# Fitting a minibinder to a Catellatospora CBM2 domain

Let us begin with a tryptophan. It sits on a strand of our target, a CBM2 domain-containing protein from Catellatospora, offering its broad indole ring to a 76-residue minibinder.

Target: MRRTIAAAVTLLAVALPAPASAEPAVTCVYTFTAYPNGFTATIDIRNQGPRLDSWSLRWTVPDGTQLGNAWAARMTQPTPLELTAVNQPWNGTVASGGRISFGWTAVAPTATTPTDITVNGTRC

Starting binder: SEEEVFREVQENQIGVLKDLAVISGDPVFLRMARRVKSLRSLEELRRFAERSVGSPVEVFRRISEHILDKYGQGLQ

Predicted starting complex, target first:
Amino acid sequence: MRRTIAAAVTLLAVALPAPASAEPAVTCVYTFTAYPNGFTATIDIRNQGPRLDSWSLRWTVPDGTQLGNAWAARMTQPTPLELTAVNQPWNGTVASGGRISFGWTAVAPTATTPTDITVNGTRC
Amino acid sequence: SEEEVFREVQENQIGVLKDLAVISGDPVFLRMARRVKSLRSLEELRRFAERSVGSPVEVFRRISEHILDKYGQGLQ
């Protein structure tokens, strides 16, 4: 003897929220001044996200670029085509809504704006 | 110590000014480096920087403004 089955099948299509925000929490403004034999440049780091406790940047440079001196950051040139910058002990904290800048000199045949700057591993 | 900070900042500013002289060919930057080298304390560096807008990095901003005035707009 079979019984009738009243099945209210509630198929709930769970629309998972897919995307995280794509807006960058940190942005960079790059400026430079060209000279006959090199350039000076600055990066202004603007933090719209949570407080940063440190900052480390990396970007590429054209062949023939040689890092000179820097201010407000400790900079190195780990390969001929790469520059890095890290905070000094006194300026690593950047509040939400805050900003910090640093700059450097370089000997170079050309000055160009990099397109691949990262801050703490994230494109800005 | 305050003396170590002074020497590090002073040497850095002299180094940047000498680099500017080399890459620009303008001897004004060597004259500025000699001025910075003559300072004897962090307080004197701060007063020099304060006449240039009041922070250790402001000397470099004033130097940049001087370059722009002399050589025109480099960034636009």

That tryptophan is Trp71, and Val16 on the binder's helix 1 rests against it. Along the same helix, Asp19 hydrogen-bonds to the target's Asn69 and Thr105, while Leu20, Ile23 and Ser24 gather around its Tyr35.

Every structure and binding change we discuss is computed, not measured. Each step makes substitutions in the binder's best version so far, the template.

## 1. Positions 12 and 60

Asn12Ser/Phe60Lys is likely detrimental to binding, relative to the starting design. Serine keeps asparagine's hydrogen bond to the target's Ala70 backbone, and position 60, on helix 4, makes no lasting contact either way. The contacts leave this loss unexplained.

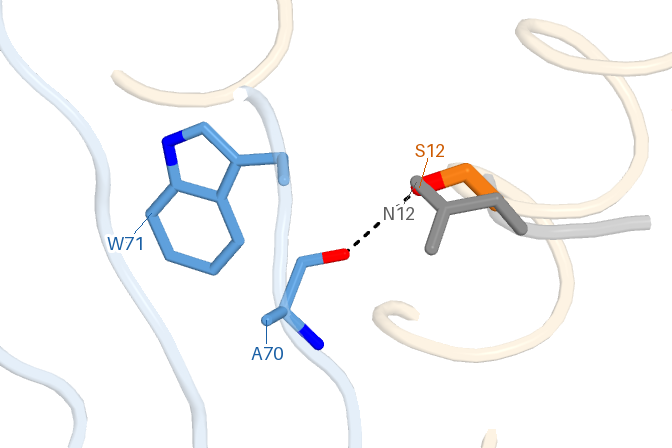
Asn12Ser beside Ala70 and Trp71, with the old side chain gray, the new one orange and target residues blue. Dashes in these pictures mark polar contacts in a single prediction; the description keeps to bonds found in a majority of the models.

## 2. Positions 16 and 75

In this binder, Val16Phe/Leu75Gly is predicted to reduce binding. Phenylalanine stays on the target's Trp71 and also reaches Thr105, while position 75 remains off the interface. The ring may be too bulky, or glycine may weaken helix 4.

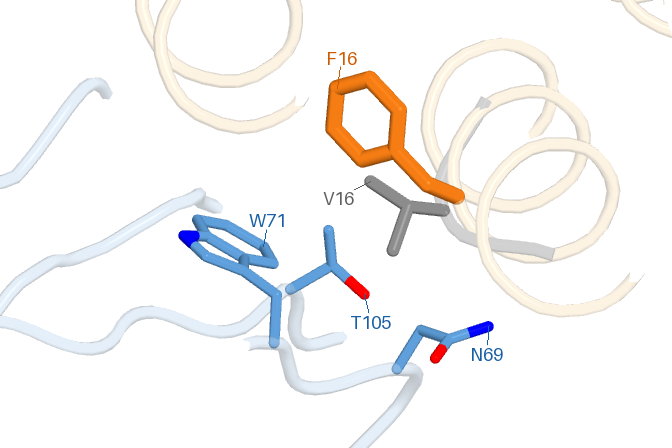
Val16Phe with the target's Asn69, Trp71 and Thr105.

## 3. Positions 12 and 32

Assuming the binder acquires Asn12Glu/Met32Leu, we expect a far more stable complex. Glutamate gives up the bond to the target's Ala70, and position 32, on helix 2, stays clear of the target. But the binder shifts, and its His66 gains hydrogen bonds to the target's Ser101. The new seating may explain the gain, though we cannot assign it to either substitution. This becomes our template.

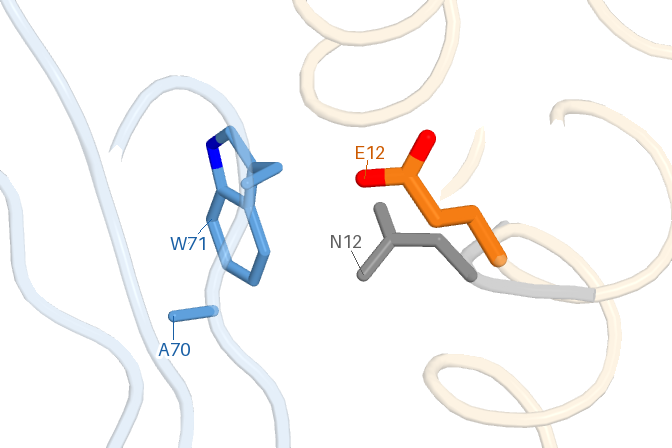
Asn12Glu with the target's Ala70 and Trp71.

## 4. Positions 12, 23, 63 and 66

Our calculations indicate that Glu12His/Ile23Met/Ile63Val/His66Gln disfavors complex formation. His12 restores the bond to the target's Ala70, and Met23 trades Val107 for Thr105 and Ala106. Val63 and Gln66 stay on the target's Trp71, but Gln66 lets go of Ser101 and Phe102. Too much changes to single out a cause.

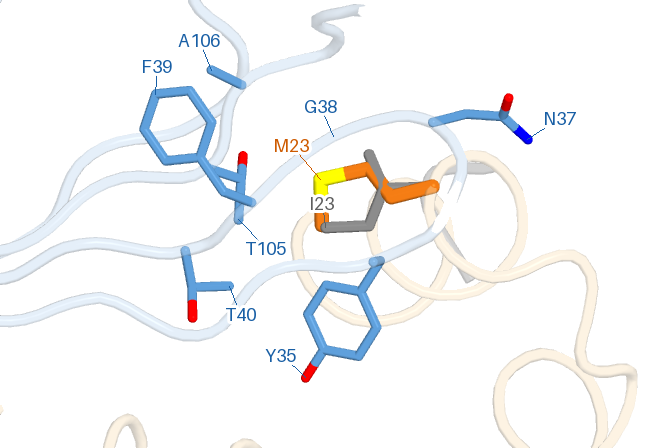
Ile23Met among the target's Tyr35, Asn37, Gly38, Phe39, Thr40, Thr105 and Ala106.

## 5. Positions 23 and 63

Ile23Tyr/Ile63Phe is likely very detrimental to binding. Tyr23 keeps the backbone hydrogen bond to the target's Asn37 but no longer nestles against that residue or Phe39. Phe63 still meets the target's Trp71. Rigid rings may fit poorly where isoleucines sat.

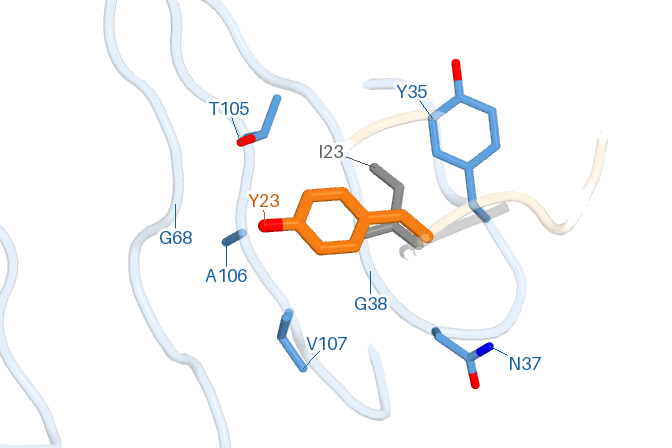
Ile23Tyr with the target's Tyr35, Asn37, Gly38, Thr105 and Val107.

## 6. Positions 12, 19, 63 and 67

Glu12Val/Asp19Glu/Ile63Glu/Ile67Val sharply reduces predicted binding. Notice that Glu19, just one methylene longer than aspartate, loses the hydrogen bonds to the target's Asn69 and Thr105. Glu63 leaves Trp71 for the target's Thr40, while Val12 and Val67 change little. Both the polar anchor and the tryptophan's hydrophobic cover are disturbed, and either could matter.

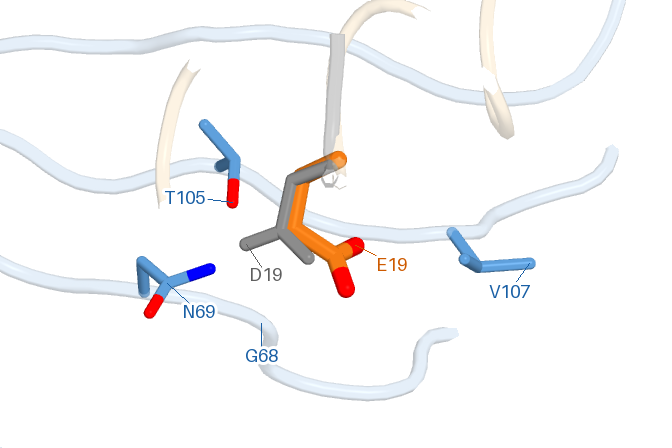
Asp19Glu with the target's Gly68, Asn69, Thr105 and Val107.

## 7. Positions 19 and 59

With Asp19Thr/Val59Tyr, the complex is expected to be much less stable. Thr19 still bonds to the target's Asn69, but no longer to its backbone or to Thr105. Tyr59 presses on the target's Thr40, which valine only grazed. A lone hydroxyl probably cannot replace a carboxylate here, though the tyrosine may share the blame.

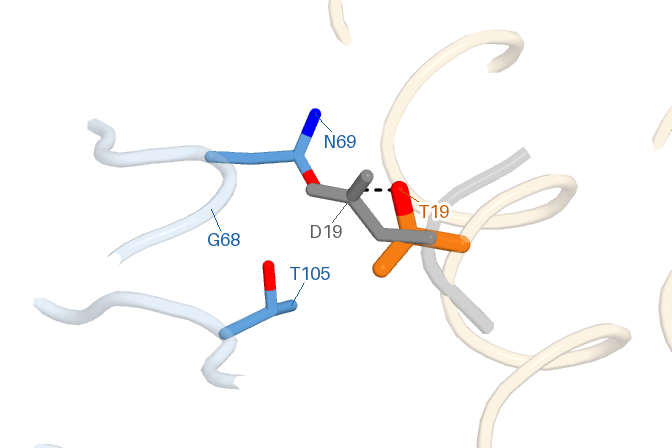
Asp19Thr with the target's Gly68, Asn69 and Thr105.

## 8. Positions 16, 23, 59 and 63

By our calculations, Val16Pro/Ile23Leu/Val59Pro/Ile63Ala strongly disfavors complex formation. The binder moves, Leu23 loses the backbone bond to the target's Asn37, and Ala63 hardly reaches Trp71. Both prolines touch that tryptophan, but proline lacks the amide hydrogen a helix uses, so helices 1 and 4 may be strained.

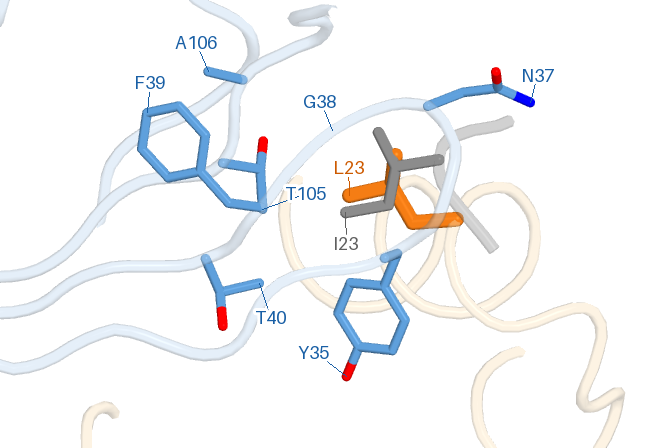
Ile23Leu among the target's Tyr35, Asn37, Gly38, Phe39 and Thr105.

## 9. Positions 66 and 70

His66Gln/Lys70Arg is likely beneficial for binding. Glutamine keeps the hydrogen bond to the target's Trp71 while releasing Ser101 and Phe102, so those contacts appear dispensable. Arginine, like lysine, lies against the target's Trp90, and its flat guanidinium may suit the ring better. We carry both forward.

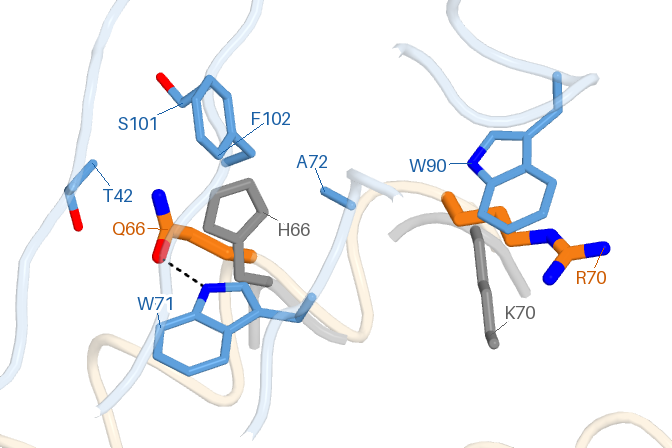
His66Gln and Lys70Arg with the target's Trp71, Trp90, Ser101 and Phe102.

## 10. Positions 19, 59, 66 and 70

In this binder, Asp19Gly/Val59Phe/Gln66Met/Arg70Lys greatly reduces predicted binding. Gly19 forfeits the hydrogen bonds to the target's Asn69 and Thr105, Met66 forfeits the one to Trp71, and the binder shifts. Phe59 adds packing on the target's Thr40 and Trp71, and Lys70 stays on Trp90. Apparently, nonpolar contact does not make up for the polar losses.

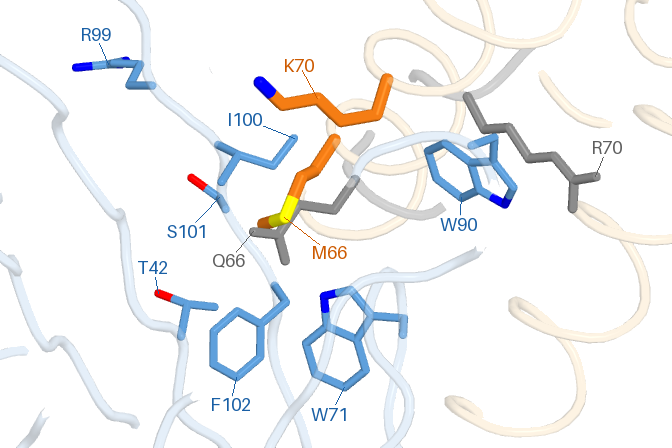
Gln66Met and Arg70Lys with the target's Thr42, Trp71, Trp90 and Ser101.

## 11. Positions 63 and 70

If the binder acquires Ile63Ser/Arg70Ile, we predict a far less stable complex. Serine still touches the target's Trp71 but offers little hydrophobic surface. Ile70 abandons the target's Trp90 for Ala72, Asn91 and Ile100. Both tryptophans plausibly lose a suitable partner.

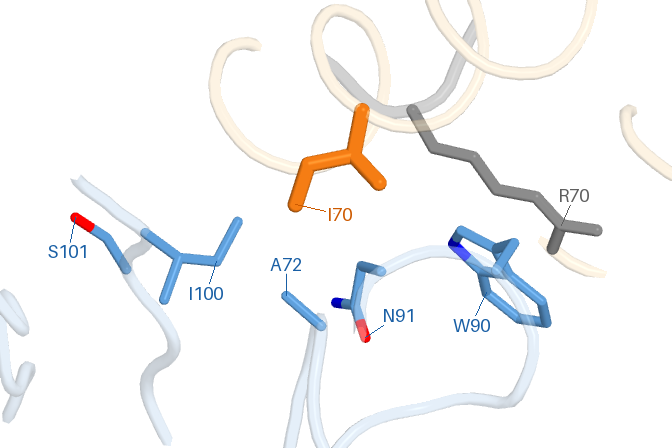
Arg70Ile with the target's Ala72, Trp90, Asn91, Ile100 and Ser101.

## 12. Positions 22 and 74

Our calculations indicate that Val22Arg/Gly74Lys is about neutral toward complex formation. Arginine, like valine, merely brushes the target's Asn37 and Val107, and Lys74 finds no regular partner. These peripheral positions seem to tolerate charge. The template stands.

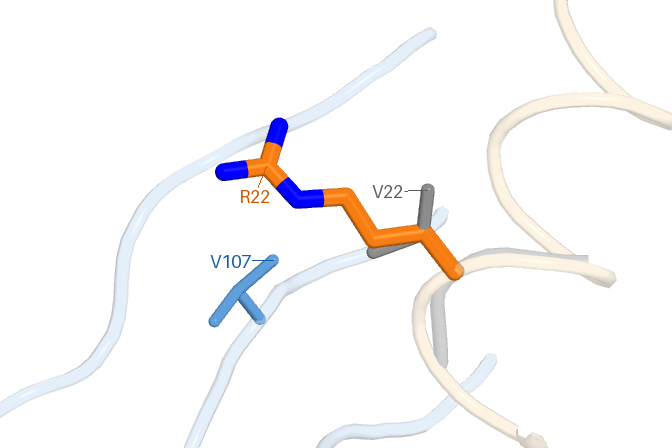
Val22Arg near the target's Val107.

## 13. Positions 12 and 59

Glu12Asn/Val59Glu is likely neutral for binding. Asn12 recovers the hydrogen bond to the target's Ala70 backbone, and Glu59 forms one with Thr40. New hydrogen bonds need not pay, perhaps because polar groups must shed water to make them. We keep neither substitution.

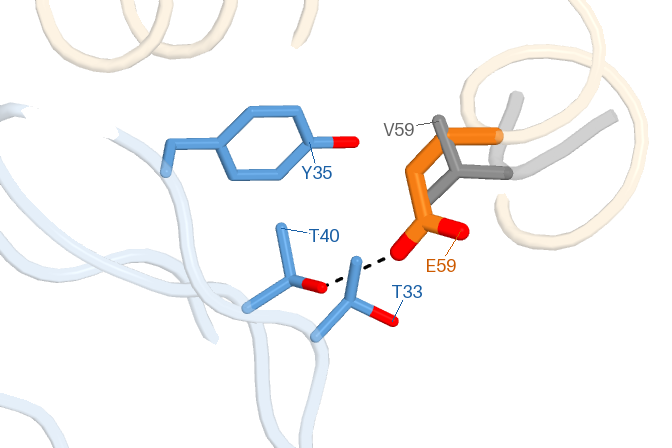
Val59Glu with the target's Thr33, Tyr35 and Thr40.

## 14. Positions 26, 59, 70 and 74

Asp26Glu/Val59Glu/Arg70Ser/Gly74Lys boosts predicted binding. Glu26, in a loop, stays off the interface, and Glu59 again bonds to the target's Thr40. Little Ser70 tucks against the target's Ala72 and hydrogen-bonds to Gln88 and Trp90, while the binder's Tyr71 and Lys74 now lie against Trp90.

Glu59 and Lys74 each appeared in a neutral pair, so perhaps the combination matters, with serine letting the end of helix 4 settle onto that loop. All four enter the template.

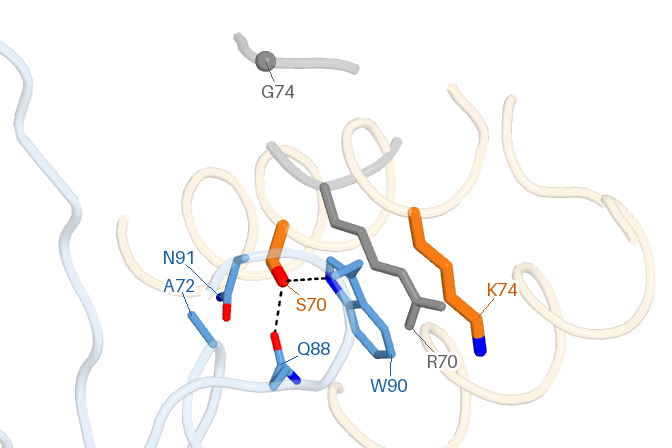
Arg70Ser and Gly74Lys with the target's Ala72, Gln88, Trp90 and Asn91.

## 15. Positions 16 and 59

Given Val16Trp/Glu59Asp, the modelled complex is much less stable. Asp59 bonds to the target's Thr33 and Tyr35 as well as Thr40, and Trp16 stays on Trp71. Yet the binder's Gln66 stops packing against that ring, and its Ser70 loses the bond to Gln88. Bulk at 16 or the shorter acid may displace helix 4.

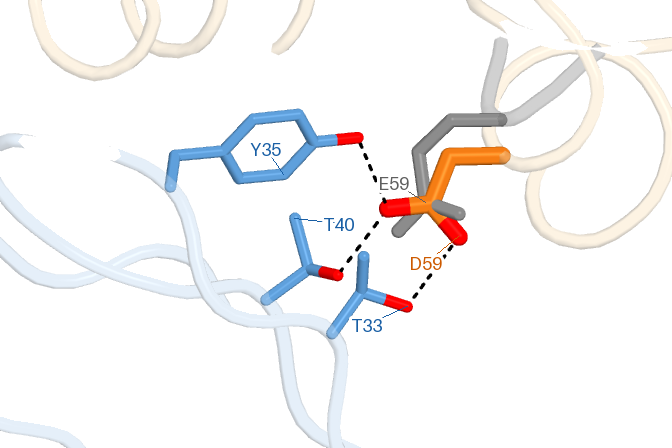
Glu59Asp with the target's Thr33, Tyr35 and Thr40.

## 16. Positions 20 and 73

We calculate that Leu20Val/Gln73Asn disfavors complex formation. The smaller Val20 still meets the target's Tyr35, and Asn73 gains a bond to the Trp90 backbone. Meanwhile, the binder's Ser70 loses side-chain hydrogen bonds to Gln88 and Trp90, which may outweigh the addition.

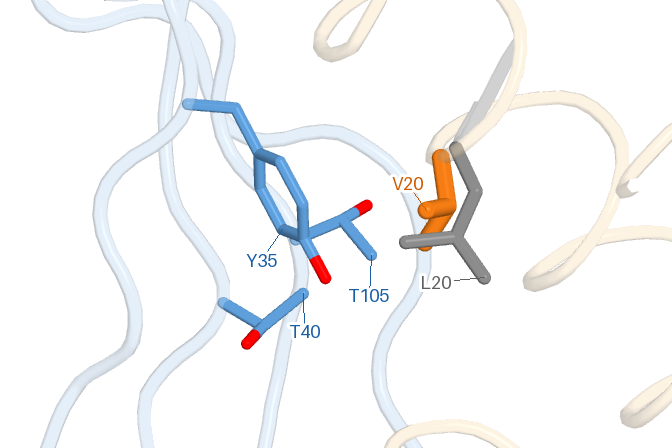
Leu20Val with the target's Tyr35, Thr40 and Thr105.

## 17. Positions 20 and 59

Leu20Trp/Glu59Phe is likely highly detrimental to binding. Trp20 bonds to the target's Tyr35 and spreads across Thr40, Trp71 and Thr105, whereas Phe59 loses the bond to Thr40 and scarcely reaches it. Two large rings may be competing for the same space.

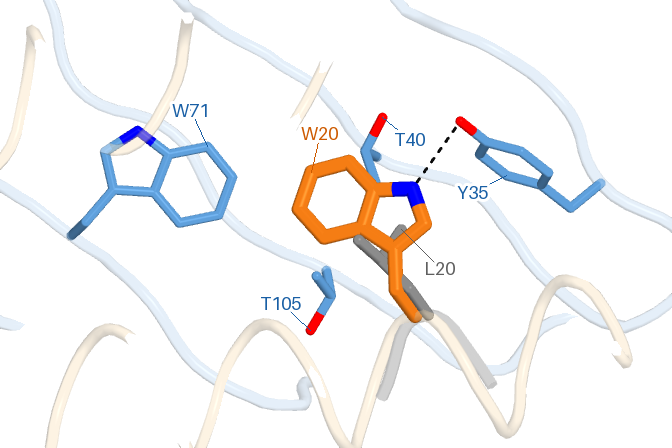
Leu20Trp with the target's Tyr35, Thr40, Trp71 and Thr105.

## 18. Positions 23, 30, 54 and 69

In this binder, Ile23Leu/Leu30Arg/Gly54Asp/Asp69Arg leaves predicted binding about unchanged. The three new charged side chains make no lasting target contact. Leu23 loses the target's Phe39 and gains Thr105, but this time keeps the backbone bond to Asn37, suggesting that leucine alone was not the trouble in step 8. The template is unchanged.

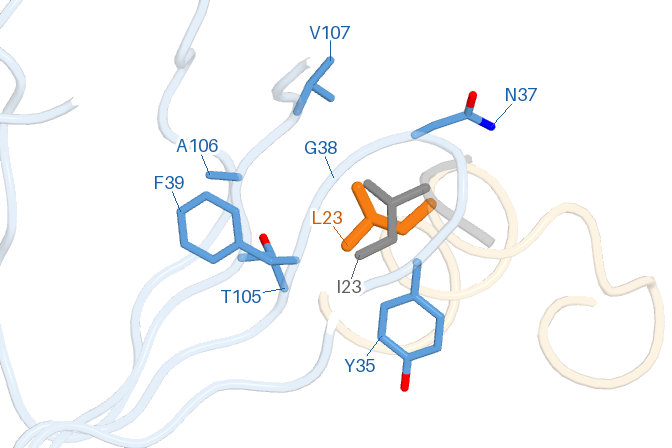
Ile23Leu with the target's Tyr35, Asn37, Gly38, Thr105 and Val107.

## 19. Positions 12, 63, 67 and 70

Assuming the binder acquires Glu12Asp/Ile63Met/Ile67Ala/Ser70Ala, we expect a far less stable complex. Asp12, Met63 and Ala67 all touch the target's Trp71, though alanine offers much less surface than isoleucine. Ala70 in the binder loses serine's hydrogen bonds to the target's Gln88 and Trp90. Helix 4 probably loosens around both tryptophans.

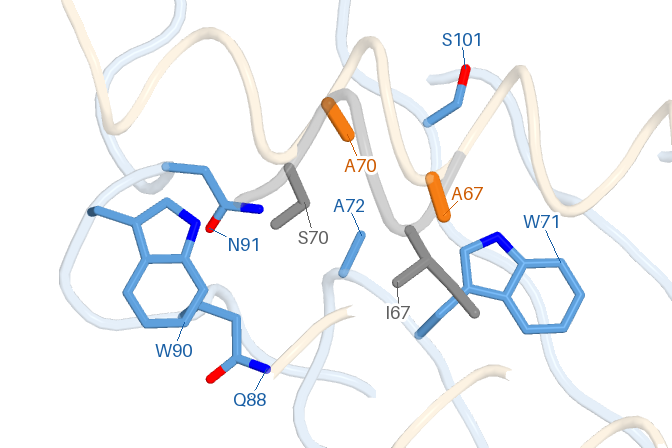
Ser70Ala and Ile67Ala with the target's Trp71, Ala72, Gln88 and Trp90.

## What this target wants

Our best design comes from step 14 and carries Asn12Glu/Asp26Glu/Met32Leu/Val59Glu/His66Gln/Lys70Ser/Gly74Lys. It is predicted to bind far better than the start, with a confidently modelled interface.

Final binder: SEEEVFREVQEEQIGVLKDLAVISGEPVFLRLARRVKSLRSLEELRRFAERSVGSPVEEFRRISEQILDSYGQKLQ

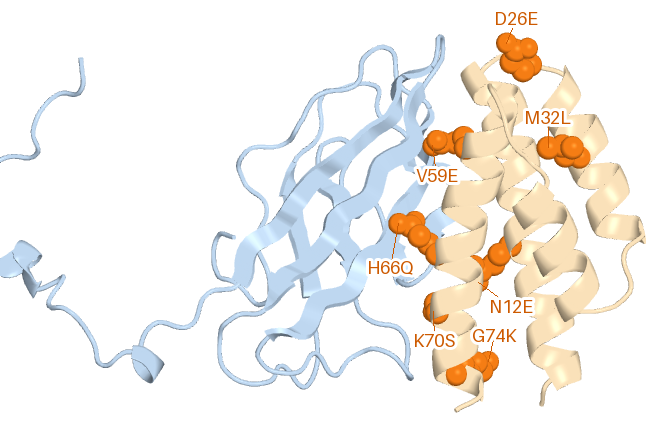
The final complex, with the target pale blue, the binder pale orange and side chains that differ from the start as orange spheres.

Because substitutions always came in groups, these lessons are inferences. On helix 1, the predictions favor Asp19, whose short carboxylate bridges the target's Asn69 and Thr105. They favor medium aliphatic side chains near the target's Tyr35: leucine at 20, and isoleucine or leucine at 23, with its backbone bonded to Asn37.

Around the target's Trp71, they favor Val16, Ile63 and Ile67 for hydrophobic cover, with Gln66 supplying a hydrogen bond. At the target's Gln88–Trp90 loop, they favor a small, polar Ser70 supported by the binder's Tyr71 and Lys74. Glu59 fits beside the target's Thr40, while Glu12 belongs to the favored design without a clear contact role.

What should we avoid? Every variant that replaces Asp19 or Ile63 fares worse in the predictions, as does every one with a helical proline or an aromatic ring introduced at 16, 20, 23 or 59. The predictions favor a close fit of modest side chains, and extra contacts alone do not deliver it.